# Designing a minibinder against a Flavobacterium lipocalin-like protein

The binder covers a surface of loops and short helical stretches, rich in aromatic side chains, on a lipocalin-like domain-containing protein from Flavobacterium. The starting design has 63 residues and meets this surface mainly through helices 1 and 3. Nothing here is measured: all structures and effects on binding are computed predictions.

Target sequence: MVLSLFTFANCKNNQDKILGGTWSIKEIRVNQKNFLPFLYVNTFGFHCEDKSAWFHASYFFESDKLANWEVVENNGIFDSIKIKSKIKIYNDSFKIKITKSTESEQLHLIMESKNVYISAYKIVDDY

Starting binder: GPTIAEHIDALNLLVDDDEDKEFIKKLKEYYEEVKGIDKNEEALVNKLRKMVKDYQKKKKEKQ

Predicted complex (target, then binder):
Amino acid sequence: MVLSLFTFANCKNNQDKILGGTWSIKEIRVNQKNFLPFLYVNTFGFHCEDKSAWFHASYFFESDKLANWEVVENNGIFDSIKIKSKIKIYNDSFKIKITKSTESEQLHLIMESKNVYISAYKIVDDY
Amino acid sequence: GPTIAEHIDALNLLVDDDEDKEFIKKLKEYYEEVKGIDKNEEALVNKLRKMVKDYQKKKKEKQ
Repeated sequence: MVLSLFTFANCKNNQDKILGGTWSIKEIRVNQKNFLPFLYVNTFGFHCEDKSAWFHASYFFESDKLANWEVVENNGIFDSIKIKSKIKIYNDSFKIKITKSTESEQLHLIMESKNVYISAYKIVDDY
Repeated sequence: GPTIAEHIDALNLLVDDDEDKEFIKKLKEYYEEVKGIDKNEEALVNKLRKMVKDYQKKKKEKQ
């Protein structure tokens, strides 16, 4: 089917480009308890052009396709992300750390708030 | 993997206020009451998902 032209008129900020895309959750803790088994779908995504985001939640909780995100910089350093979502565990400010695997070139994201820890790997670049 | 009851309990981690927590408690009570009667687990799960969706819609409309 026709590729959306919006995916090519996207991110002009390198930080936003790195975060944009689809991430696969490898580990999620909520209040120090493993939450991964309760997720309905183990992915989430950021869209950098309009700063929208989408999150899935537990087996019974409806997904949020209308979340928003904003990177907060301290002295030009990529430090945290503020997420606005109807899903409580994502509706927070997260310290972030992004690394790149030397073996696979895969991007790894750690997101941490007071109550939530997420480890994820990028699986799809932003469209 | 988690039981359906455990999935319902985990909803408490996704909400903040007492009204939502009371709804989740009643949702679990409903599930425990009916699970032995109806053996169609998929239909029951879909009913539970609908109950949550309807609750959230009604709560949002009250604002």

Each design makes one or two swaps in the current lead, the best binder so far, and is compared with it. Swaps carry forward only when a design takes the lead.

1. Ala10Phe and Arg49Met replace an alanine that rests on target Phe38 and an arginine that touches target Phe60 and hydrogen-bonds to the backbone of target Tyr59. The pair is predicted to diminish binding. No reliable pose emerges; methionine cannot make that hydrogen bond, and phenylalanine may be too bulky, so either could be responsible.

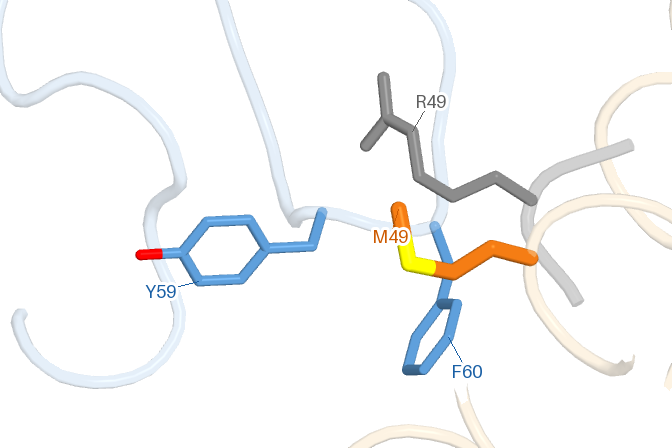
Arg49Met beside target Tyr59 and Phe60, with the old side chain gray, the new one orange and target residues blue. Here and below, any dashes link polar atoms that lie close in one sampled model; only those that persist from model to model count as bonds in the text.

2. Leu14Lys changes a leucine nestled among target Phe35, Phe61 and Ile89, while Asp16Asn changes a loop residue salt-bridged to target Lys88. This design is expected to be a much weaker binder. Its placement is uncertain, but putting a charge in a hydrophobic site and removing a salt bridge could both be costly.

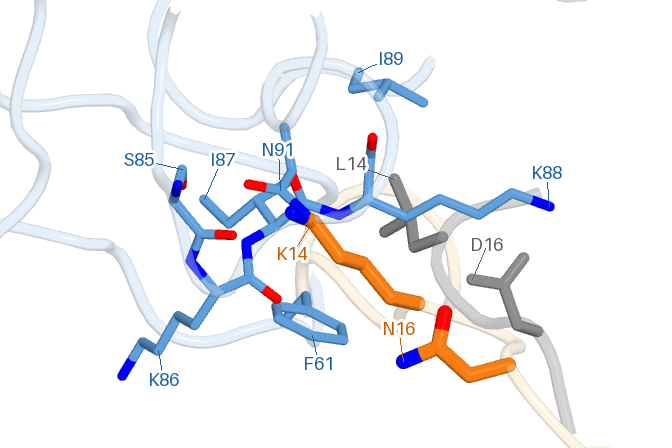
Leu14Lys and Asp16Asn, overlaid on the earlier pose, near target Phe61, Lys88 and Ile89.

3. Leu11Trp enlarges a helix 1 residue lying against target Phe60 and Phe61. The swap is predicted to be harmful. Tryptophan keeps only the Phe61 contact, and binder Leu13 leaves target Val30, suggesting that the large ring disturbs how the helix sits.

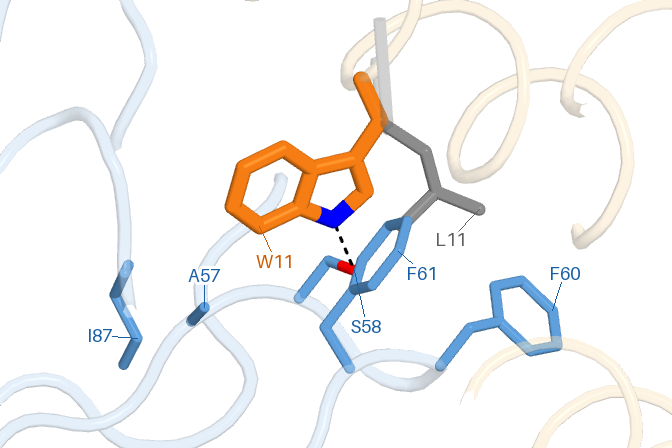
Leu11Trp with target Phe60, Phe61 and Ile87.

4. Pro2Gln and Val15Gln alter two loop residues: the proline leans on target Pro37 and Phe38, and the valine grazes target Phe61 and Lys88. The design is inferior by the score. Gln2 keeps both partners and Gln15 still brushes Phe61, so the contacts do little to explain the drop.

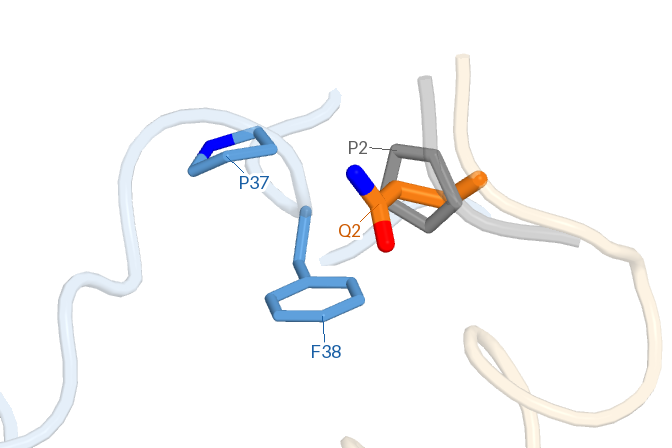
Pro2Gln next to target Pro37 and Phe38.

5. Leu48Lys, in helix 3, replaces a leucine in contact with target Phe60. It is predicted to diminish binding sharply. The complex cannot be modelled with confidence, probably because a charged side chain is a poor partner for this nonpolar ring and may also unsettle the binder's own packing.

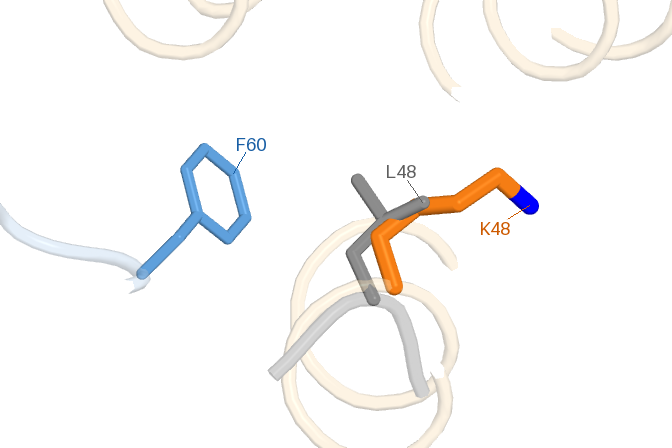
Leu48Lys beside target Phe60.

6. Leu14Ser shortens the side chain that meets target Phe35, Phe61 and Ile89, and Leu48Tyr enlarges one that meets target Phe60. Together they are predicted to be strongly deleterious. There is no dependable pose to inspect. Serine would likely leave a hydrophobic site unfilled, though the tyrosine's share is unknown.

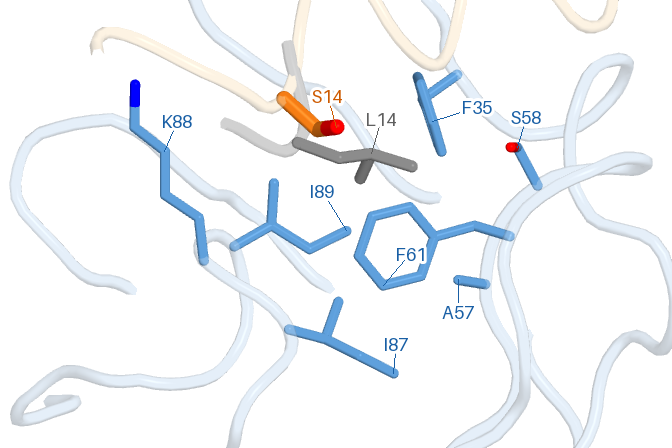
Leu14Ser, superimposed on the earlier pose, among target Phe35, Phe61 and Ile89.

7. Ala10Val adds bulk where alanine touches target Phe38, and Lys60Arg changes a helix 3 residue with no lasting target contact. This design is far superior by the score and becomes the current lead. Val10 reaches both Phe35 and Phe38 of the target, while Arg60 forms a salt bridge with target Glu62. Binder Glu6, Arg49 and Gln56 gain contacts, and binder His7, Ile8 and Val45 lose some. Fuller packing, the new charge pair or both may account for the gain.

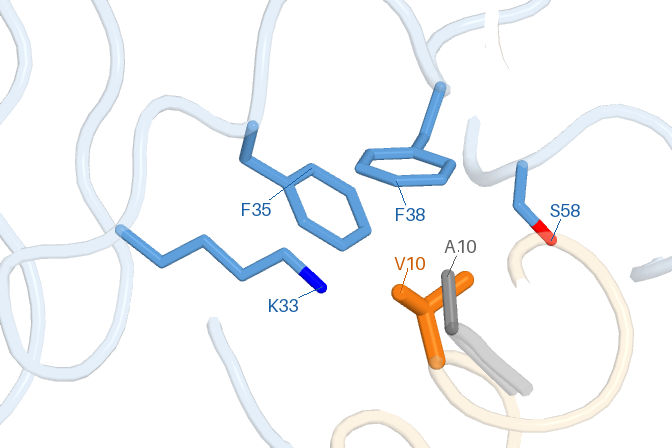
Ala10Val near target Phe35 and Phe38.

8. His7Gln replaces a histidine touching target Phe38 and Phe60, and Leu48Phe replaces a leucine that no longer touches the target consistently. The pair is predicted to boost binding, and both swaps are kept. Gln7 retains target Phe60, which binder Phe48, Ile4 and Ile8 now also meet as binder Val45 lets go of it. Binder Gln56 adds target Phe61. Better enclosure of the Phe60 ring is a plausible cause, though neither swap is isolated.

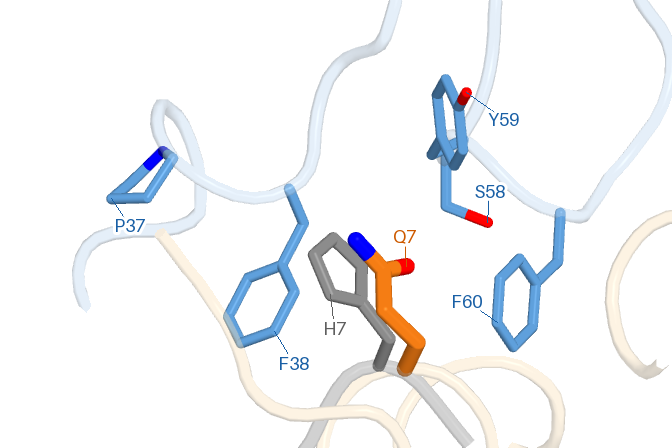
His7Gln with target Phe38, Tyr59 and Phe60.

9. Leu14Tyr changes a residue that now lies against target Phe61 and Ile89 and shares a backbone hydrogen bond with target Lys88. A much weaker binder is expected. Yet tyrosine keeps those interactions, adds target Phe35, Ala57, Ser58 and Ile87, and hydrogen-bonds to the Ser58 backbone, while binder Val52 loses target Phe60. The contacts alone do not explain the result; the larger, more polar ring may crowd the site.

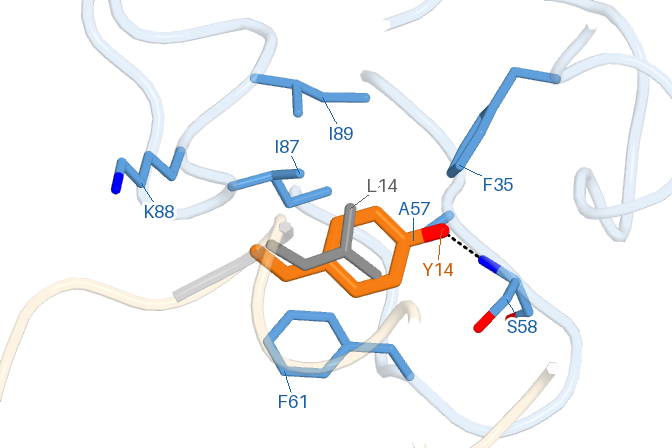
Leu14Tyr among target Phe35, Ser58, Phe61 and Ile89.

10. Leu13Lys puts a charge where leucine covers target Val30 and Phe35. The swap is predicted to be very harmful. No trustworthy pose results, which suggests that nonpolar cover for this patch helps anchor helix 1.

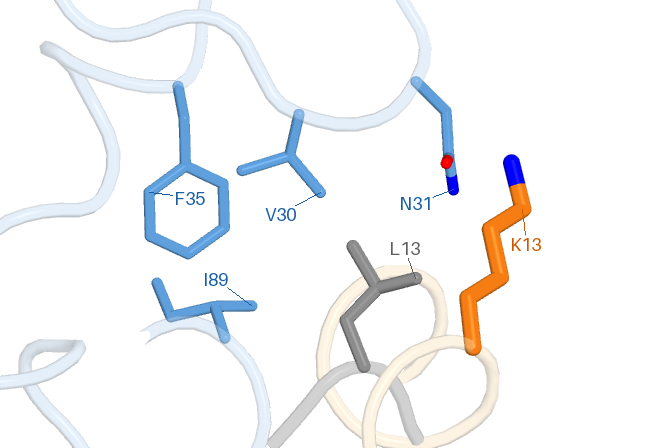
Leu13Lys, laid onto the earlier pose, near target Val30 and Phe35.

11. Gln7Glu charges a residue touching target Phe60, and Val10Ala trims the one spanning target Phe35 and Phe38. The combination is predicted to be about neutral, so the current lead stays. Glu7 still meets Phe60, while Ala10 keeps only Phe38. The valine's extra reach appears dispensable here, unless the two swaps offset each other.

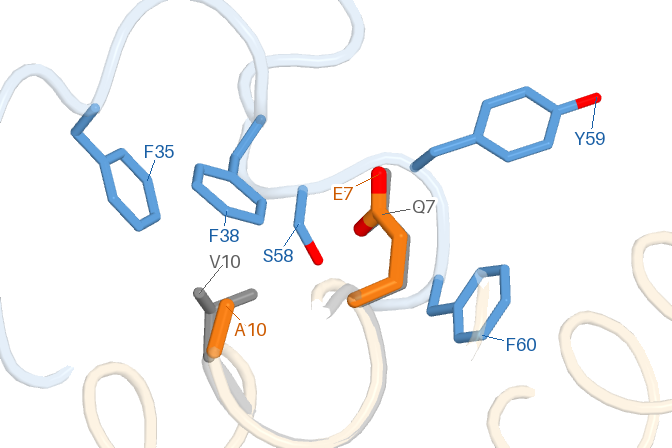
Gln7Glu and Val10Ala with target Phe35, Phe38 and Phe60.

12. Lys53Arg changes a helix 3 residue that only skims target Phe60. The swap is predicted to be beneficial, and this design takes the lead. Arg53 hydrogen-bonds to the backbone of target Phe60 and lies against target Glu62, although binder Arg49 loses its hydrogen bond to target Tyr59 in this model. Since the charge is unchanged, arginine's longer reach and broader hydrogen-bonding group probably make the difference.

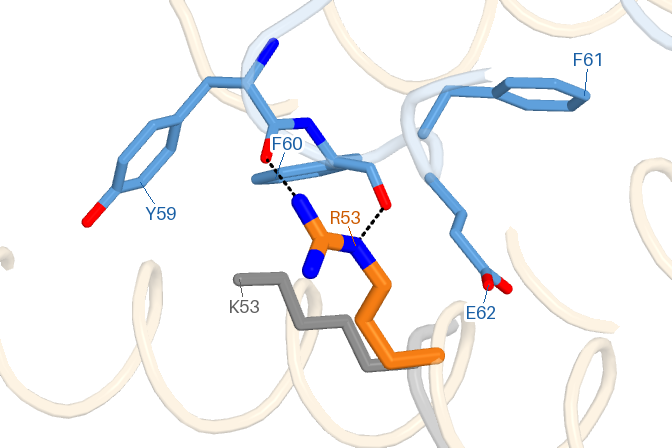
Lys53Arg alongside target Phe60, Phe61 and Glu62.

13. Glu6Tyr and Asp16Ser replace acidic residues that rest on target Phe38 and Lys88, respectively. By the score, this design is inferior. Tyr6 finds no partner beyond Phe38, and Ser16 hardly reaches Lys88. Losing the negative charge beside that lysine may contribute.

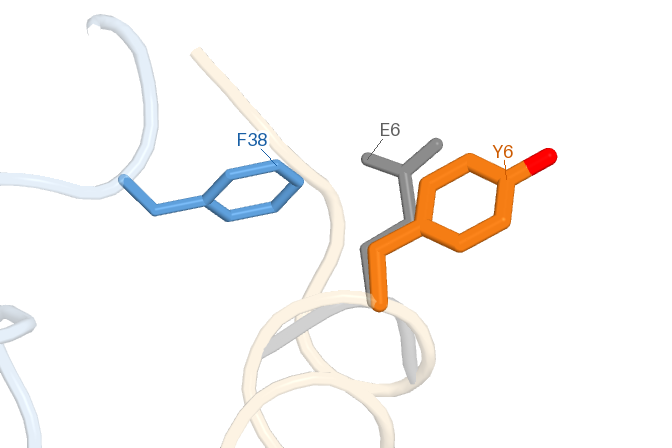
Glu6Tyr beside target Phe38.

14. Val10Pro alters the helix 1 contact with target Phe35 and Phe38, and Asp16Arg reverses the charge resting on target Lys88. The swaps are predicted to diminish binding greatly. The binder has no convincing placement; proline may kink the helix, and arginine may repel the lysine.

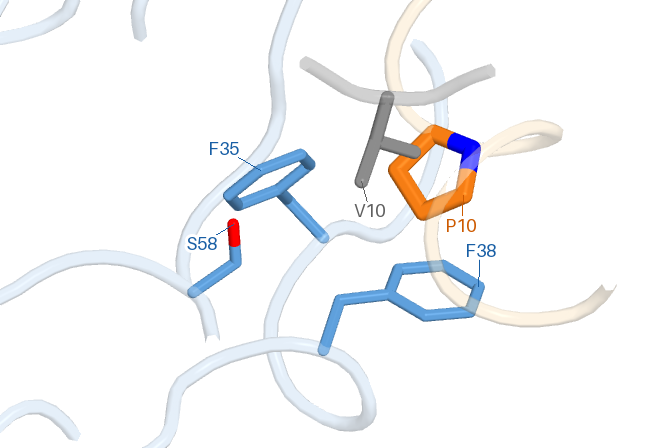
Val10Pro near target Phe35, Phe38 and Ser58.

15. Leu11Met changes the leucine on target Phe60 and Phe61, while Arg53Lys reverts the arginine that engages the target's Phe60 backbone and Glu62. The result is far inferior by the score. Met11 keeps both rings, but Lys53 lacks the hydrogen bond and only grazes Glu62, and binder Leu13 loses target Val30. Design 12 suggests that the reversion explains part of the loss, and methionine may add to it.

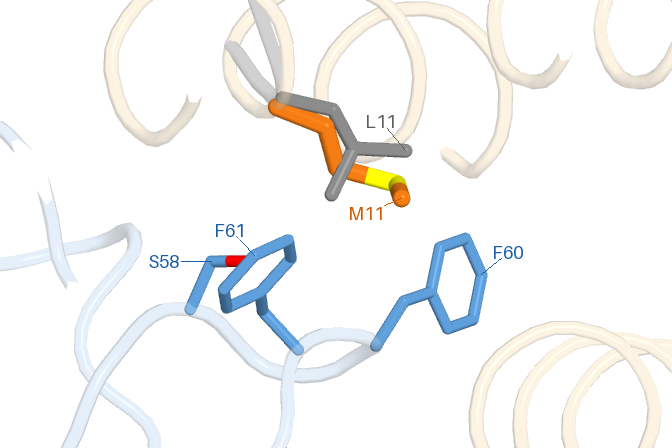
Leu11Met with target Ser58, Phe60 and Phe61.

16. Ile4His and Ile8Asn replace two helix 1 isoleucines, the first set against target Phe60 and the second just brushing it. The pair is predicted to be highly deleterious. No pose is well supported. More polar side chains plausibly erode the hydrophobic rim around Phe60, and asparagine also tends to destabilize helices.

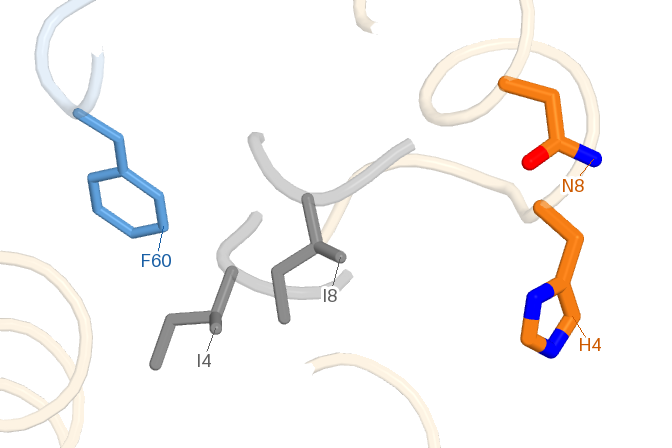
Ile4His and Ile8Asn, overlaid on the earlier pose, beside target Phe60.

17. Asp16Leu replaces the aspartate on target Lys88, and Gln56Val replaces a glutamine that touches target Phe61 and Glu62 and hydrogen-bonds to the latter's backbone. This is expected to be a far weaker binder. Leu16 spreads over target Lys86, Lys88 and Asn91, but Val56 scarcely reaches Glu62, and binder Arg53 loses that residue too. The lost polar interactions probably outweigh the leucine's added contact with polar neighbors.

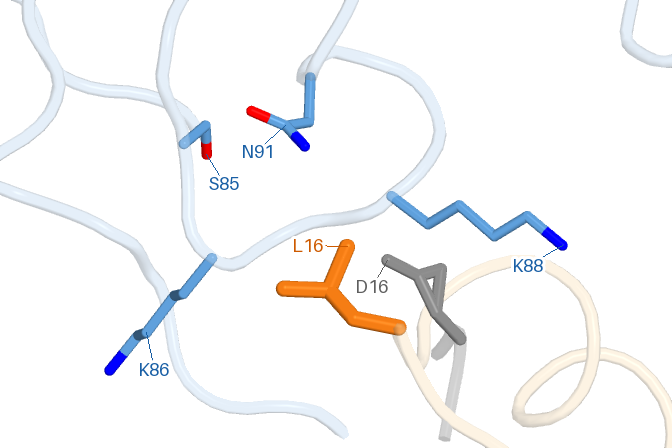
Asp16Leu near target Lys86, Lys88 and Asn91.

The best overall is design 12, which is far superior to the start by the score and has a confidently predicted interface. It carries His7Gln, Ala10Val, Leu48Phe, Lys53Arg and Lys60Arg.

Final binder: GPTIAEQIDVLNLLVDDDEDKEFIKKLKEYYEEVKGIDKNEEALVNKFRKMVRDYQKKKREKQ

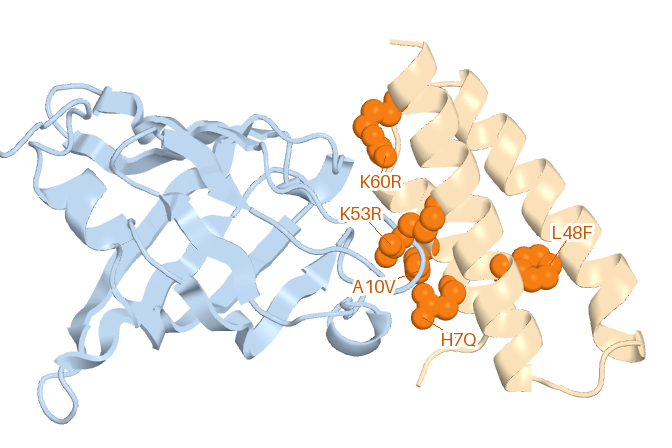
The final complex, with the target pale blue, the binder pale orange and side chains that differ from the start as orange spheres.

Against this target, the predictions favor a hydrophobic center with closely matched side chains. On helix 1, they prefer Leu11 against target Phe60 and Phe61, Leu13 against target Val30 and Phe35, and Leu14 against target Phe61 and Ile89. Binder position 10 suits a small nonpolar residue beside target Phe38, while binder Ile4, Phe48 and Val52 give target Phe60 a nonpolar surround.

At the edges, the predictions favor polar partners. Long side chains on helix 3, Arg49, Arg53 and Gln56, hydrogen-bond in the final model to the backbones of target Tyr59, Phe60 and Glu62, with the most direct evidence of benefit for Arg53. Binder Arg60 pairs with target Glu62, and binder Asp16 seems worth keeping beside target Lys88, although it is only ever changed alongside another residue.

The clearest things to avoid are lysine at binder positions 13 and 48 and large aromatic rings at 11 and 14, even when they add contacts. Paired swaps also argue, less firmly, against proline within helix 1 and polar residues at binder positions 4, 8 and 14.